A histidine projects from the side of a helix in this lysozyme, offering both a flat ring to pack against and nitrogens that can form hydrogen bonds. Around it lies the largely helical surface that a 63-residue minibinder was designed to cover. Every structure and every change in binding described here was computed, and none was measured.

Target sequence: MIDIEQLKADLRRDEGTRAKPYRDTVGKLTIGVGRNLDDVGLVPGEIELLLSNDTHTVVAALNQHCPWWVELPEPQGRALANMCFNLGVTRLLGFKKMLAALEARQFHTAADEALDSKWARQVKGRATRIAALYRTT

Starting binder: QSEEKRRIYKEAARADNKAHNEYRSFLRANGGYLGPENLEEYQRLYKAMVETFKRFLEILKSF

Backbone model:
């Protein structure tokens, strides 16, 4: 009967443990403990874990840089988090007028400022949906 | 009480930010490569970060 924990230990040693993707000896995109992304990819449970971790990153960034966001109504908070996920926090913080409007609960102004941007022209329908969330009553 | 609620979630957010930052800093310091000698610390930091986030979300639900 095999020892699964010893097998895992042996695989971590023999495959290595990599947090960043790399190309294996035949050119396949690989990550973690020998996971072939080109041929195997991710399964639904793994995808959900990644999404949970990436959502956590957004929440942590907003707690640090926009701590007032927790007190926003649910639609507006969700819209801001969506923008942060898409842009990253550094680019989001450049939306100074939008963020000031959100903090002041001037939600129609915040929606207008979000739409008046290069980002809105690039993401199109996503910006429209986010602006609609900002305007939700 | 609004001030008490703000104090509670701010404290939980600070704890989660600290745990999140320690986890991310550990990953950056290792450049995406994790040897056998670093795996236990990685797992400890990840577990701590997951727990502080779970607590933060639970506190938010109480508001």

The histidine, H56, shared its helix with target residues N53, T57, V59, A60, N63 and Q64, and beyond them lay V70 and E71. From the binder's first helix, R6 and Y9 reached E71, A13 rested on N63, and D16 and H20 met H56. From the second, Y46 bonded to N53, while M49, F53 and F56 lay along H56 and V59. Binder residues G32, L34 and L39 touched target residues A19, T17 and R12, respectively. Each round tested a mutation in the parent, meaning the best design up to that point.

## Round 1: N17->D

N17->D weakened the predicted affinity for the target. Binder N17, in the first helix, had only grazed target residues A60, N63 and Q64. The aspartate variant had no reliable pose, so its contacts could not be read. Aspartate keeps the shape of asparagine but exchanges a hydrogen-bond donor for a negative charge, which may have suited this uncharged patch poorly. The parent was kept.

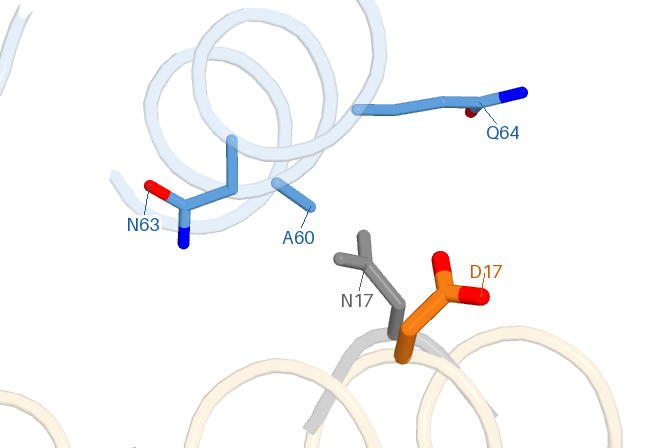
N17->D beside target A60, N63 and Q64, with the old side chain in gray, the new one in orange and the target's residues in blue. Each close-up shows one of several predicted models, with close polar atoms joined by dashes; the text counts only contacts that most of the models share.

## Round 2: D16->V

D16->V likely made the design a looser binder than the parent. The aspartate had packed against target H56 and formed a hydrogen bond with it, whereas the valine variant could not be placed with confidence. A short, branched hydrocarbon cannot make that bond and probably offered too little surface in exchange. The mutation was dropped.

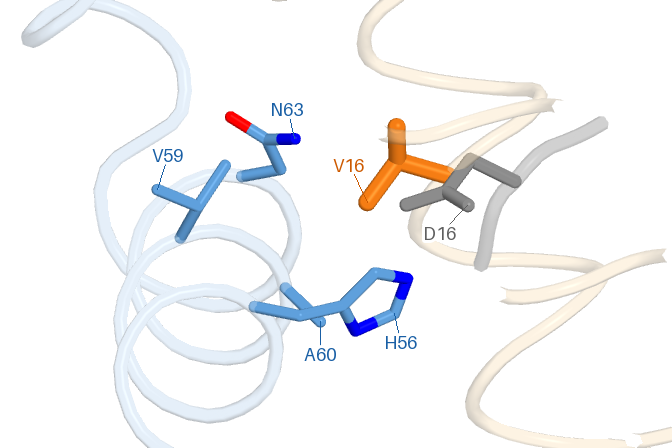
D16->V with target H56, V59, A60 and N63.

## Round 3: Y9->R

With Y9->R, binding would probably have been compromised. Binder Y9 had lain against target V70 and E71 and hydrogen-bonded to the glutamate. Arginine might seem a natural partner for E71, but no dependable pose emerged. One possibility is that a flexible, charged side chain made a poor cover for the nonpolar V70. Tyrosine stayed.

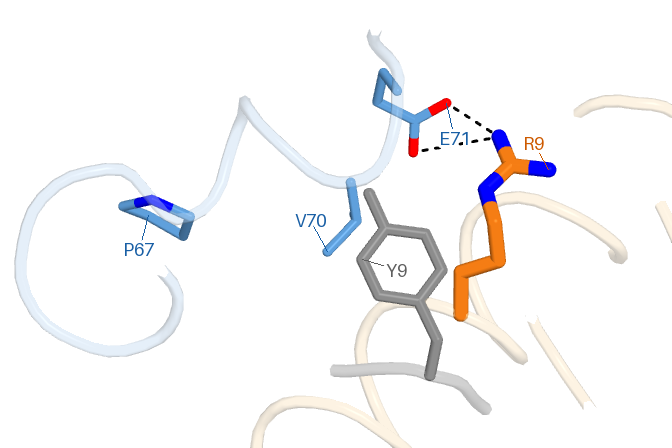
Y9->R with target P67, V70 and E71.

## Round 4: F53->V

The F53->V form was predicted to grip the target less tightly. From the binder's second helix, the phenylalanine ring had packed against target H56 and V59. The variant's placement was uncertain, but valine, although still hydrophobic, was presumably too short to span the same surface. The parent was unchanged.

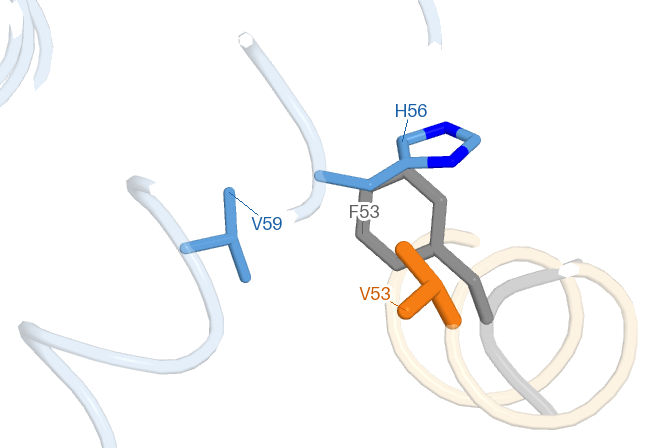
F53->V with target H56 and V59.

## Round 5: F53->N

As a result of F53->N, computed affinity decreased. Again there was no trustworthy pose to set against the ring's contacts with target H56 and V59. Asparagine is both smaller and more polar than phenylalanine. Together with the valine result, this suggested that the position needed a broad nonpolar side chain, and F53 was retained.

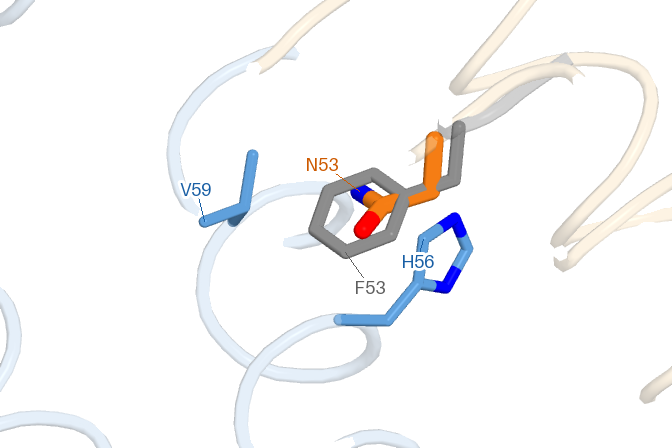
F53->N with target H56 and V59.

## Round 6: D16->F

D16->F greatly improved the predicted affinity. The aspartate's hydrogen bond to target H56 was gone, but the new ring packed against H56 and extended over V59 and A60. Next door, binder N17 settled onto A60 and N63 and formed a hydrogen bond with N63. Binder A13 lost its packing on N63, and L34 came away from target T17.

Burying this largely nonpolar patch was probably worth more than the original polar contact. Since valine had weakened predicted binding here, hydrophobic character alone seemed insufficient, and the reach and flat face of the ring were the likelier advantages. This variant became the parent.

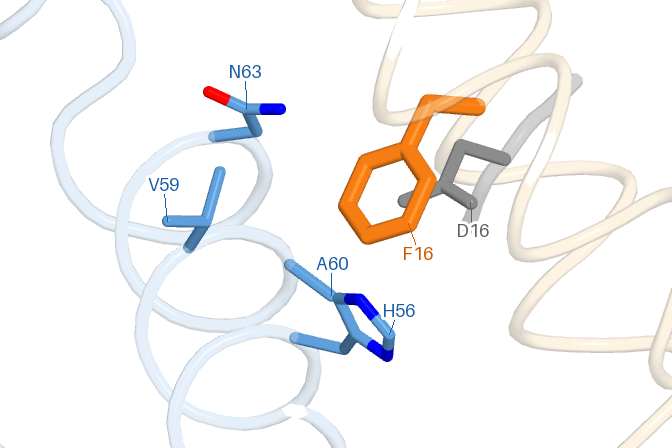
D16->F with target H56, V59, A60 and N63.

## Round 7: H20->F

H20->F was expected to make the binder neither tighter nor looser. One turn along the helix from F16, binder H20 had packed against target H56, T57 and A60, and phenylalanine met the same residues. The position apparently needed no particular ring chemistry to supply that packing. With nothing gained, histidine was kept.

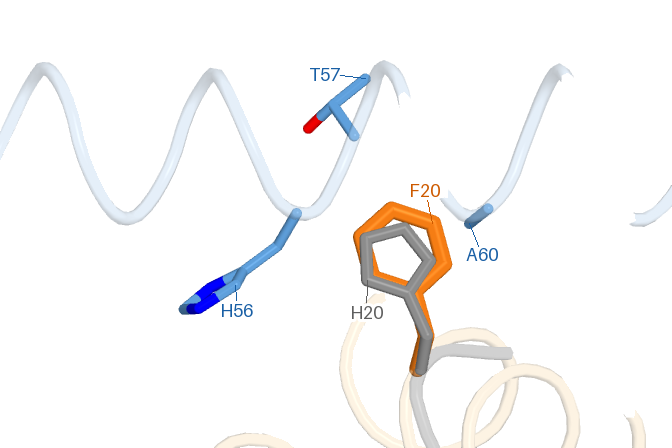
H20->F with target H56, T57 and A60.

## Round 8: A13->M

A13->M would probably have left binding untouched. In the current parent, binder A13 only brushed target N63, while the longer methionine packed against N63, P67 and V70. The added contacts did not explain the flat result, though the cost of immobilizing a flexible side chain may have offset them. The mutation was not carried forward.

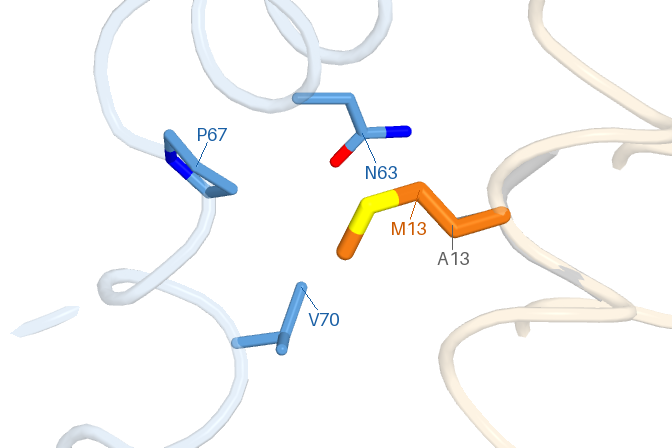
A13->M with target N63, P67 and V70.

## Round 9: F16->Y

The F16->Y form gripped the target far less tightly in the prediction. Where phenylalanine had covered target H56, V59 and A60, tyrosine gave no convincing pose. The two differ only by a hydroxyl at the tip of the ring, so the site probably had little tolerance for the extra length or for a buried polar group. F16 remained.

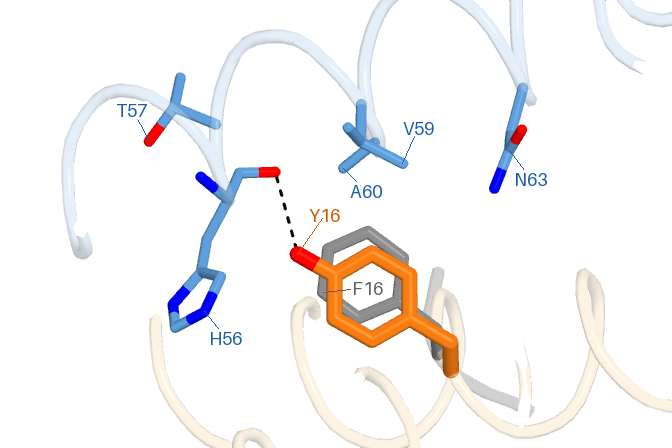
F16->Y with target H56, T57, V59, A60 and N63.

## Round 10: S2->T

After S2->T, computed affinity held about steady. Neither residue, in the loop at the binder's amino terminus, made lasting contact with the target. A conservative change away from the interface had little to act on, and the parent stood.

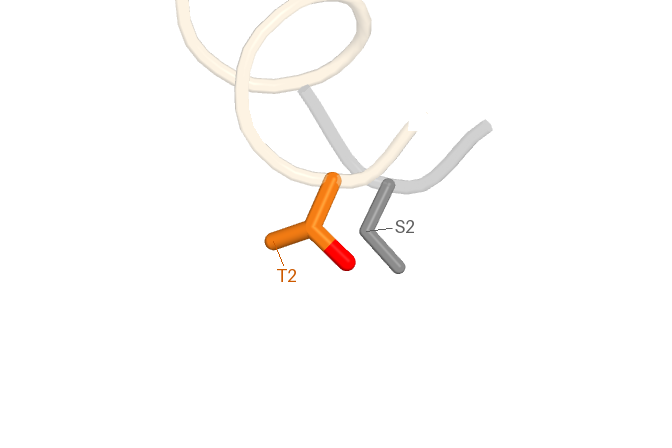
S2->T, with no target residue close enough to be drawn.

## Round 11: Q1->L

Q1->L improved the predicted affinity for the target. The glutamine at the start of the binder had made no persistent contact, but leucine packed against target E71, alongside binder R6 and Y9. Although glutamate ends in a charge, its methylene groups offer a surface for a nonpolar neighbor. That extra packing may have outweighed the accompanying loss of contact between binder F56 and target V70. The variant, now carrying Q1->L + D16->F, became the parent.

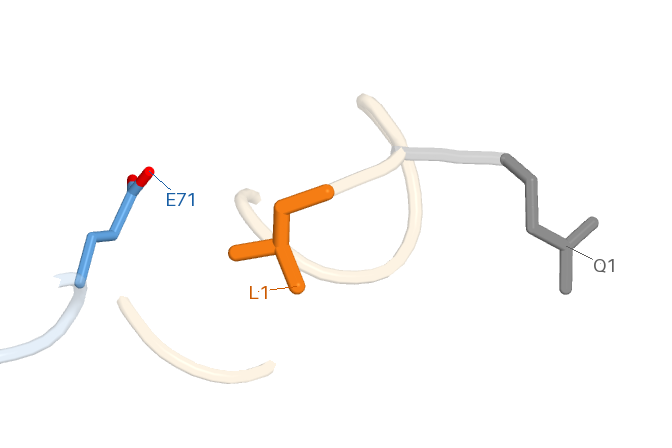
Q1->L with target E71, the old binder laid onto the new pose.

## Round 12: H20->F

Tried on the new parent, H20->F likely made the binder no tighter and no looser. Both rings again rested on target H56, T57 and A60. The agreement with round 7 supported the inference that they served about equally well as packing surfaces, and H20 stayed in place.

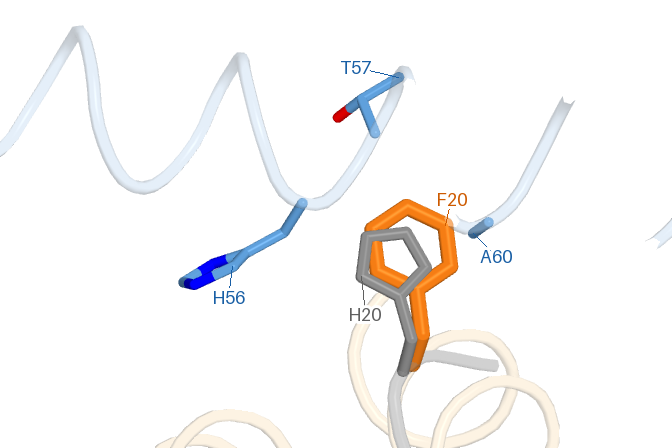
H20->F with target H56, T57 and A60.

## Round 13: R6->I

With R6->I, binding would probably have been severely compromised. Binder R6, near the start of the first helix, had packed against target E71 and formed a salt bridge with it. The shorter, uncharged isoleucine made no sustained contact with the target. Binder Y9 also lost its hydrogen bond and packing with E71, which suggested that the arginine helped hold this whole end of the interface together. The mutation was discarded.

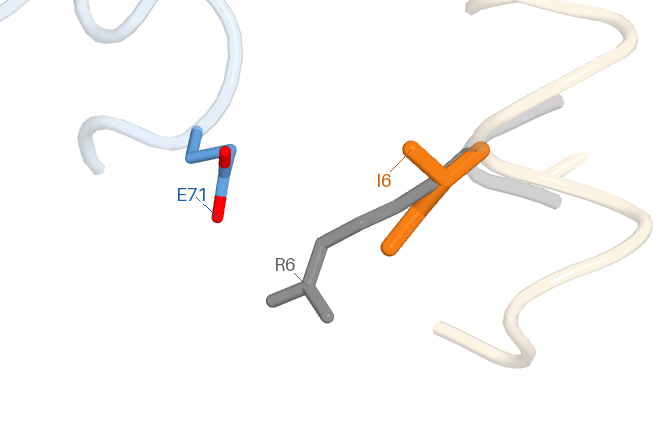
R6->I with target E71.

## Round 14: R6->H

The R6->H form was modelled as gripping the target far less tightly. Histidine formed a hydrogen bond to target E71, but the arginine's salt bridge and packing were gone. Binder L1 also left E71, and L60 left target V70, although F56 regained contact with that valine. Histidine is shorter than arginine and mostly uncharged at neutral pH. Both substitutions thus pointed to a need for reach and positive charge, and R6 was kept.

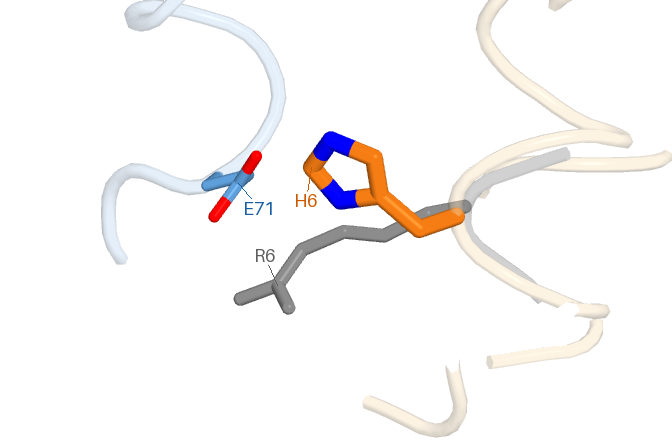
R6->H with target E71.

## Round 15: F53->S

As a result of F53->S, predicted affinity fell sharply. Serine still touched target H56 and even hydrogen-bonded to it, but the ring's contact with V59 was lost. Elsewhere, binder H20 gained a hydrogen bond to target T57, and F56 packed against N63. These additions evidently did not compensate. As with valine and asparagine, the likely cost was the removal of a large nonpolar surface from the middle of the interface, and the parent was retained.

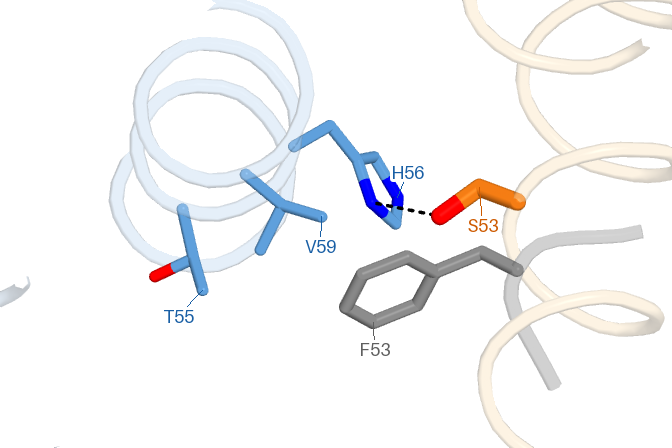
F53->S with target T55, H56 and V59.

## Round 16: M49->E

M49->E left the predicted affinity essentially as it was. Binder M49, one turn before F53, had packed against target H56. Glutamate preserved that packing and added a hydrogen bond to the histidine. The bond may only have repaid the cost of drawing a charged group partly out of water. Methionine was kept.

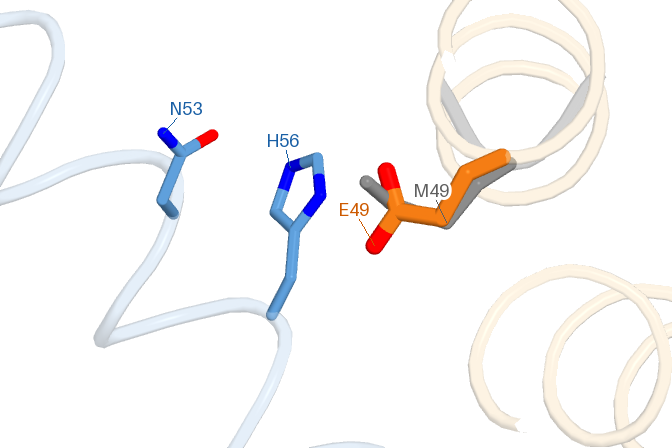
M49->E with target N53 and H56.

## Round 17: F16->V

F16->V likely made the design a much looser binder. The ring that had spanned target H56, V59 and A60 was removed, and the variant had no well-defined pose. This agreed with round 2, in which valine had fared worse even than aspartate. It was probably too small to fill the space between binder and target, and F16 stayed.

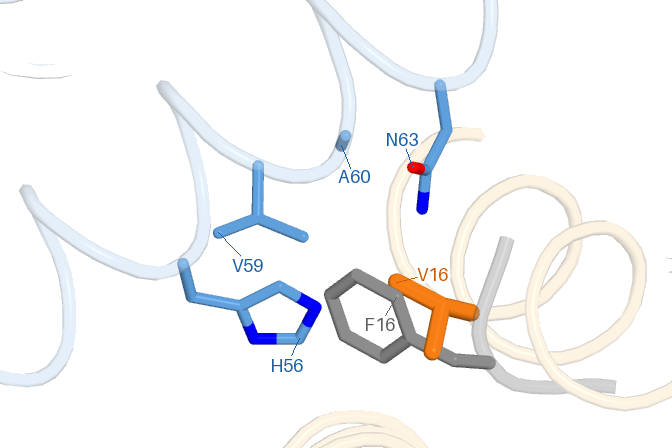
F16->V with target H56, V59, A60 and N63.

## Round 18: F16->Y

Repeated on the parent that carried L1, F16->Y would probably have impaired binding greatly. This time a pose was available. Tyrosine packed against target H56, V59 and A60, as phenylalanine had, and added a hydrogen bond to the backbone of H56. The contacts alone therefore did not account for the loss. As inferred in round 9, the hydroxyl may have crowded the site or been costly to bury, even with a bonding partner. The parent was unchanged.

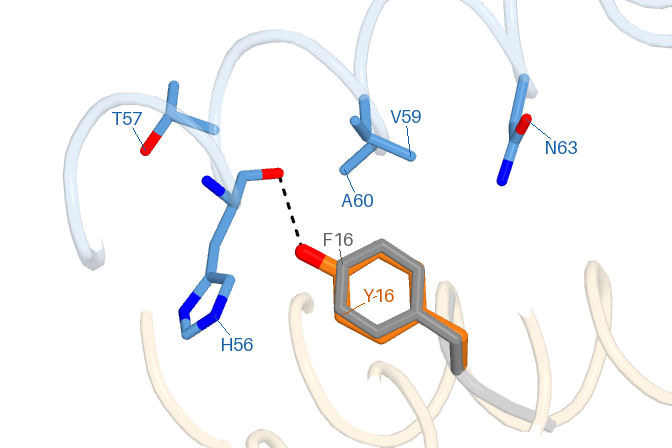
F16->Y with target H56, T57, V59, A60 and N63.

## Round 19: Y9->I

The Y9->I form was predicted to grip the target about as tightly as the parent. Isoleucine kept the contact with target V70 but gave up the tyrosine's packing and hydrogen bond with E71, while binder F56 moved onto V70. Set beside the arginine result, obtained on an earlier parent, this suggested that nonpolar cover for V70 mattered more here than a bond to E71. The mutation was not adopted.

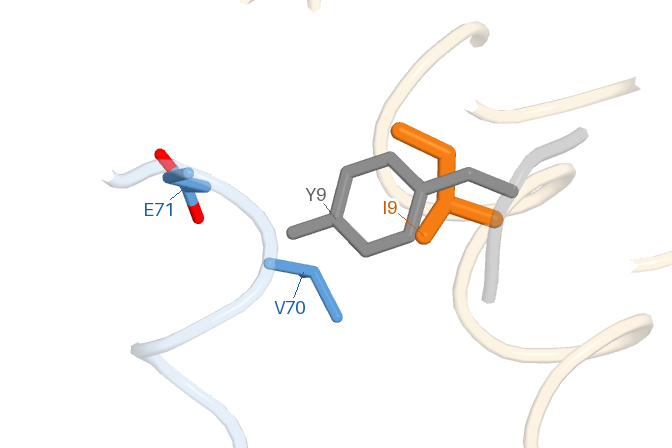
Y9->I with target V70 and E71.

## The resulting design

The best design was the parent established in round 11, Q1->L + D16->F. It was predicted to bind far better than the starting design, with a confidently modelled interface.

Final binder: LSEEKRRIYKEAARAFNKAHNEYRSFLRANGGYLGPENLEEYQRLYKAMVETFKRFLEILKSF

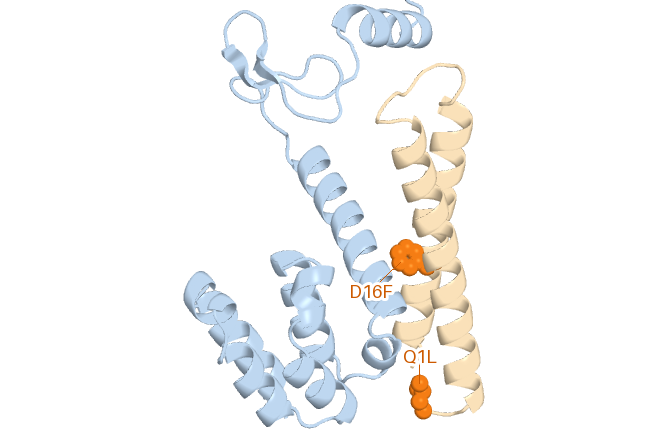
The whole final complex, with the target in pale blue, the binder in pale orange and the side chains that differ from the start as orange spheres.

## What the target wanted

The predictions favored broad nonpolar rings over target H56, V59 and A60. Phenylalanine was the best residue tried at both binder positions 16 and 53. Smaller side chains did worse at either one, whether polar or hydrophobic, and even the added hydroxyl of tyrosine was heavily penalized at 16. Beside this core, the neutral N17 bonded to target N63 and the backbone of A60, and it had been preferred to aspartate in the starting design.

At target V70 and E71, the predictions favored a long, positively charged residue at binder position 6, where neither isoleucine nor histidine could replace arginine. Leucine at position 1 added useful packing on E71. Position 9 accepted tyrosine or isoleucine against V70, but not arginine. Binder Y46, F56 and L60 completed the interface at target N53, V59 and V70, respectively, though their importance went untested.

Positions 2, 13, 20 and 49 tolerated the substitutions tried without benefiting from them. Overall, the predictions favored keeping both central phenylalanines and the salt bridge to E71, and they weighed against trading that close nonpolar fit or charge pair for an extra hydrogen bond.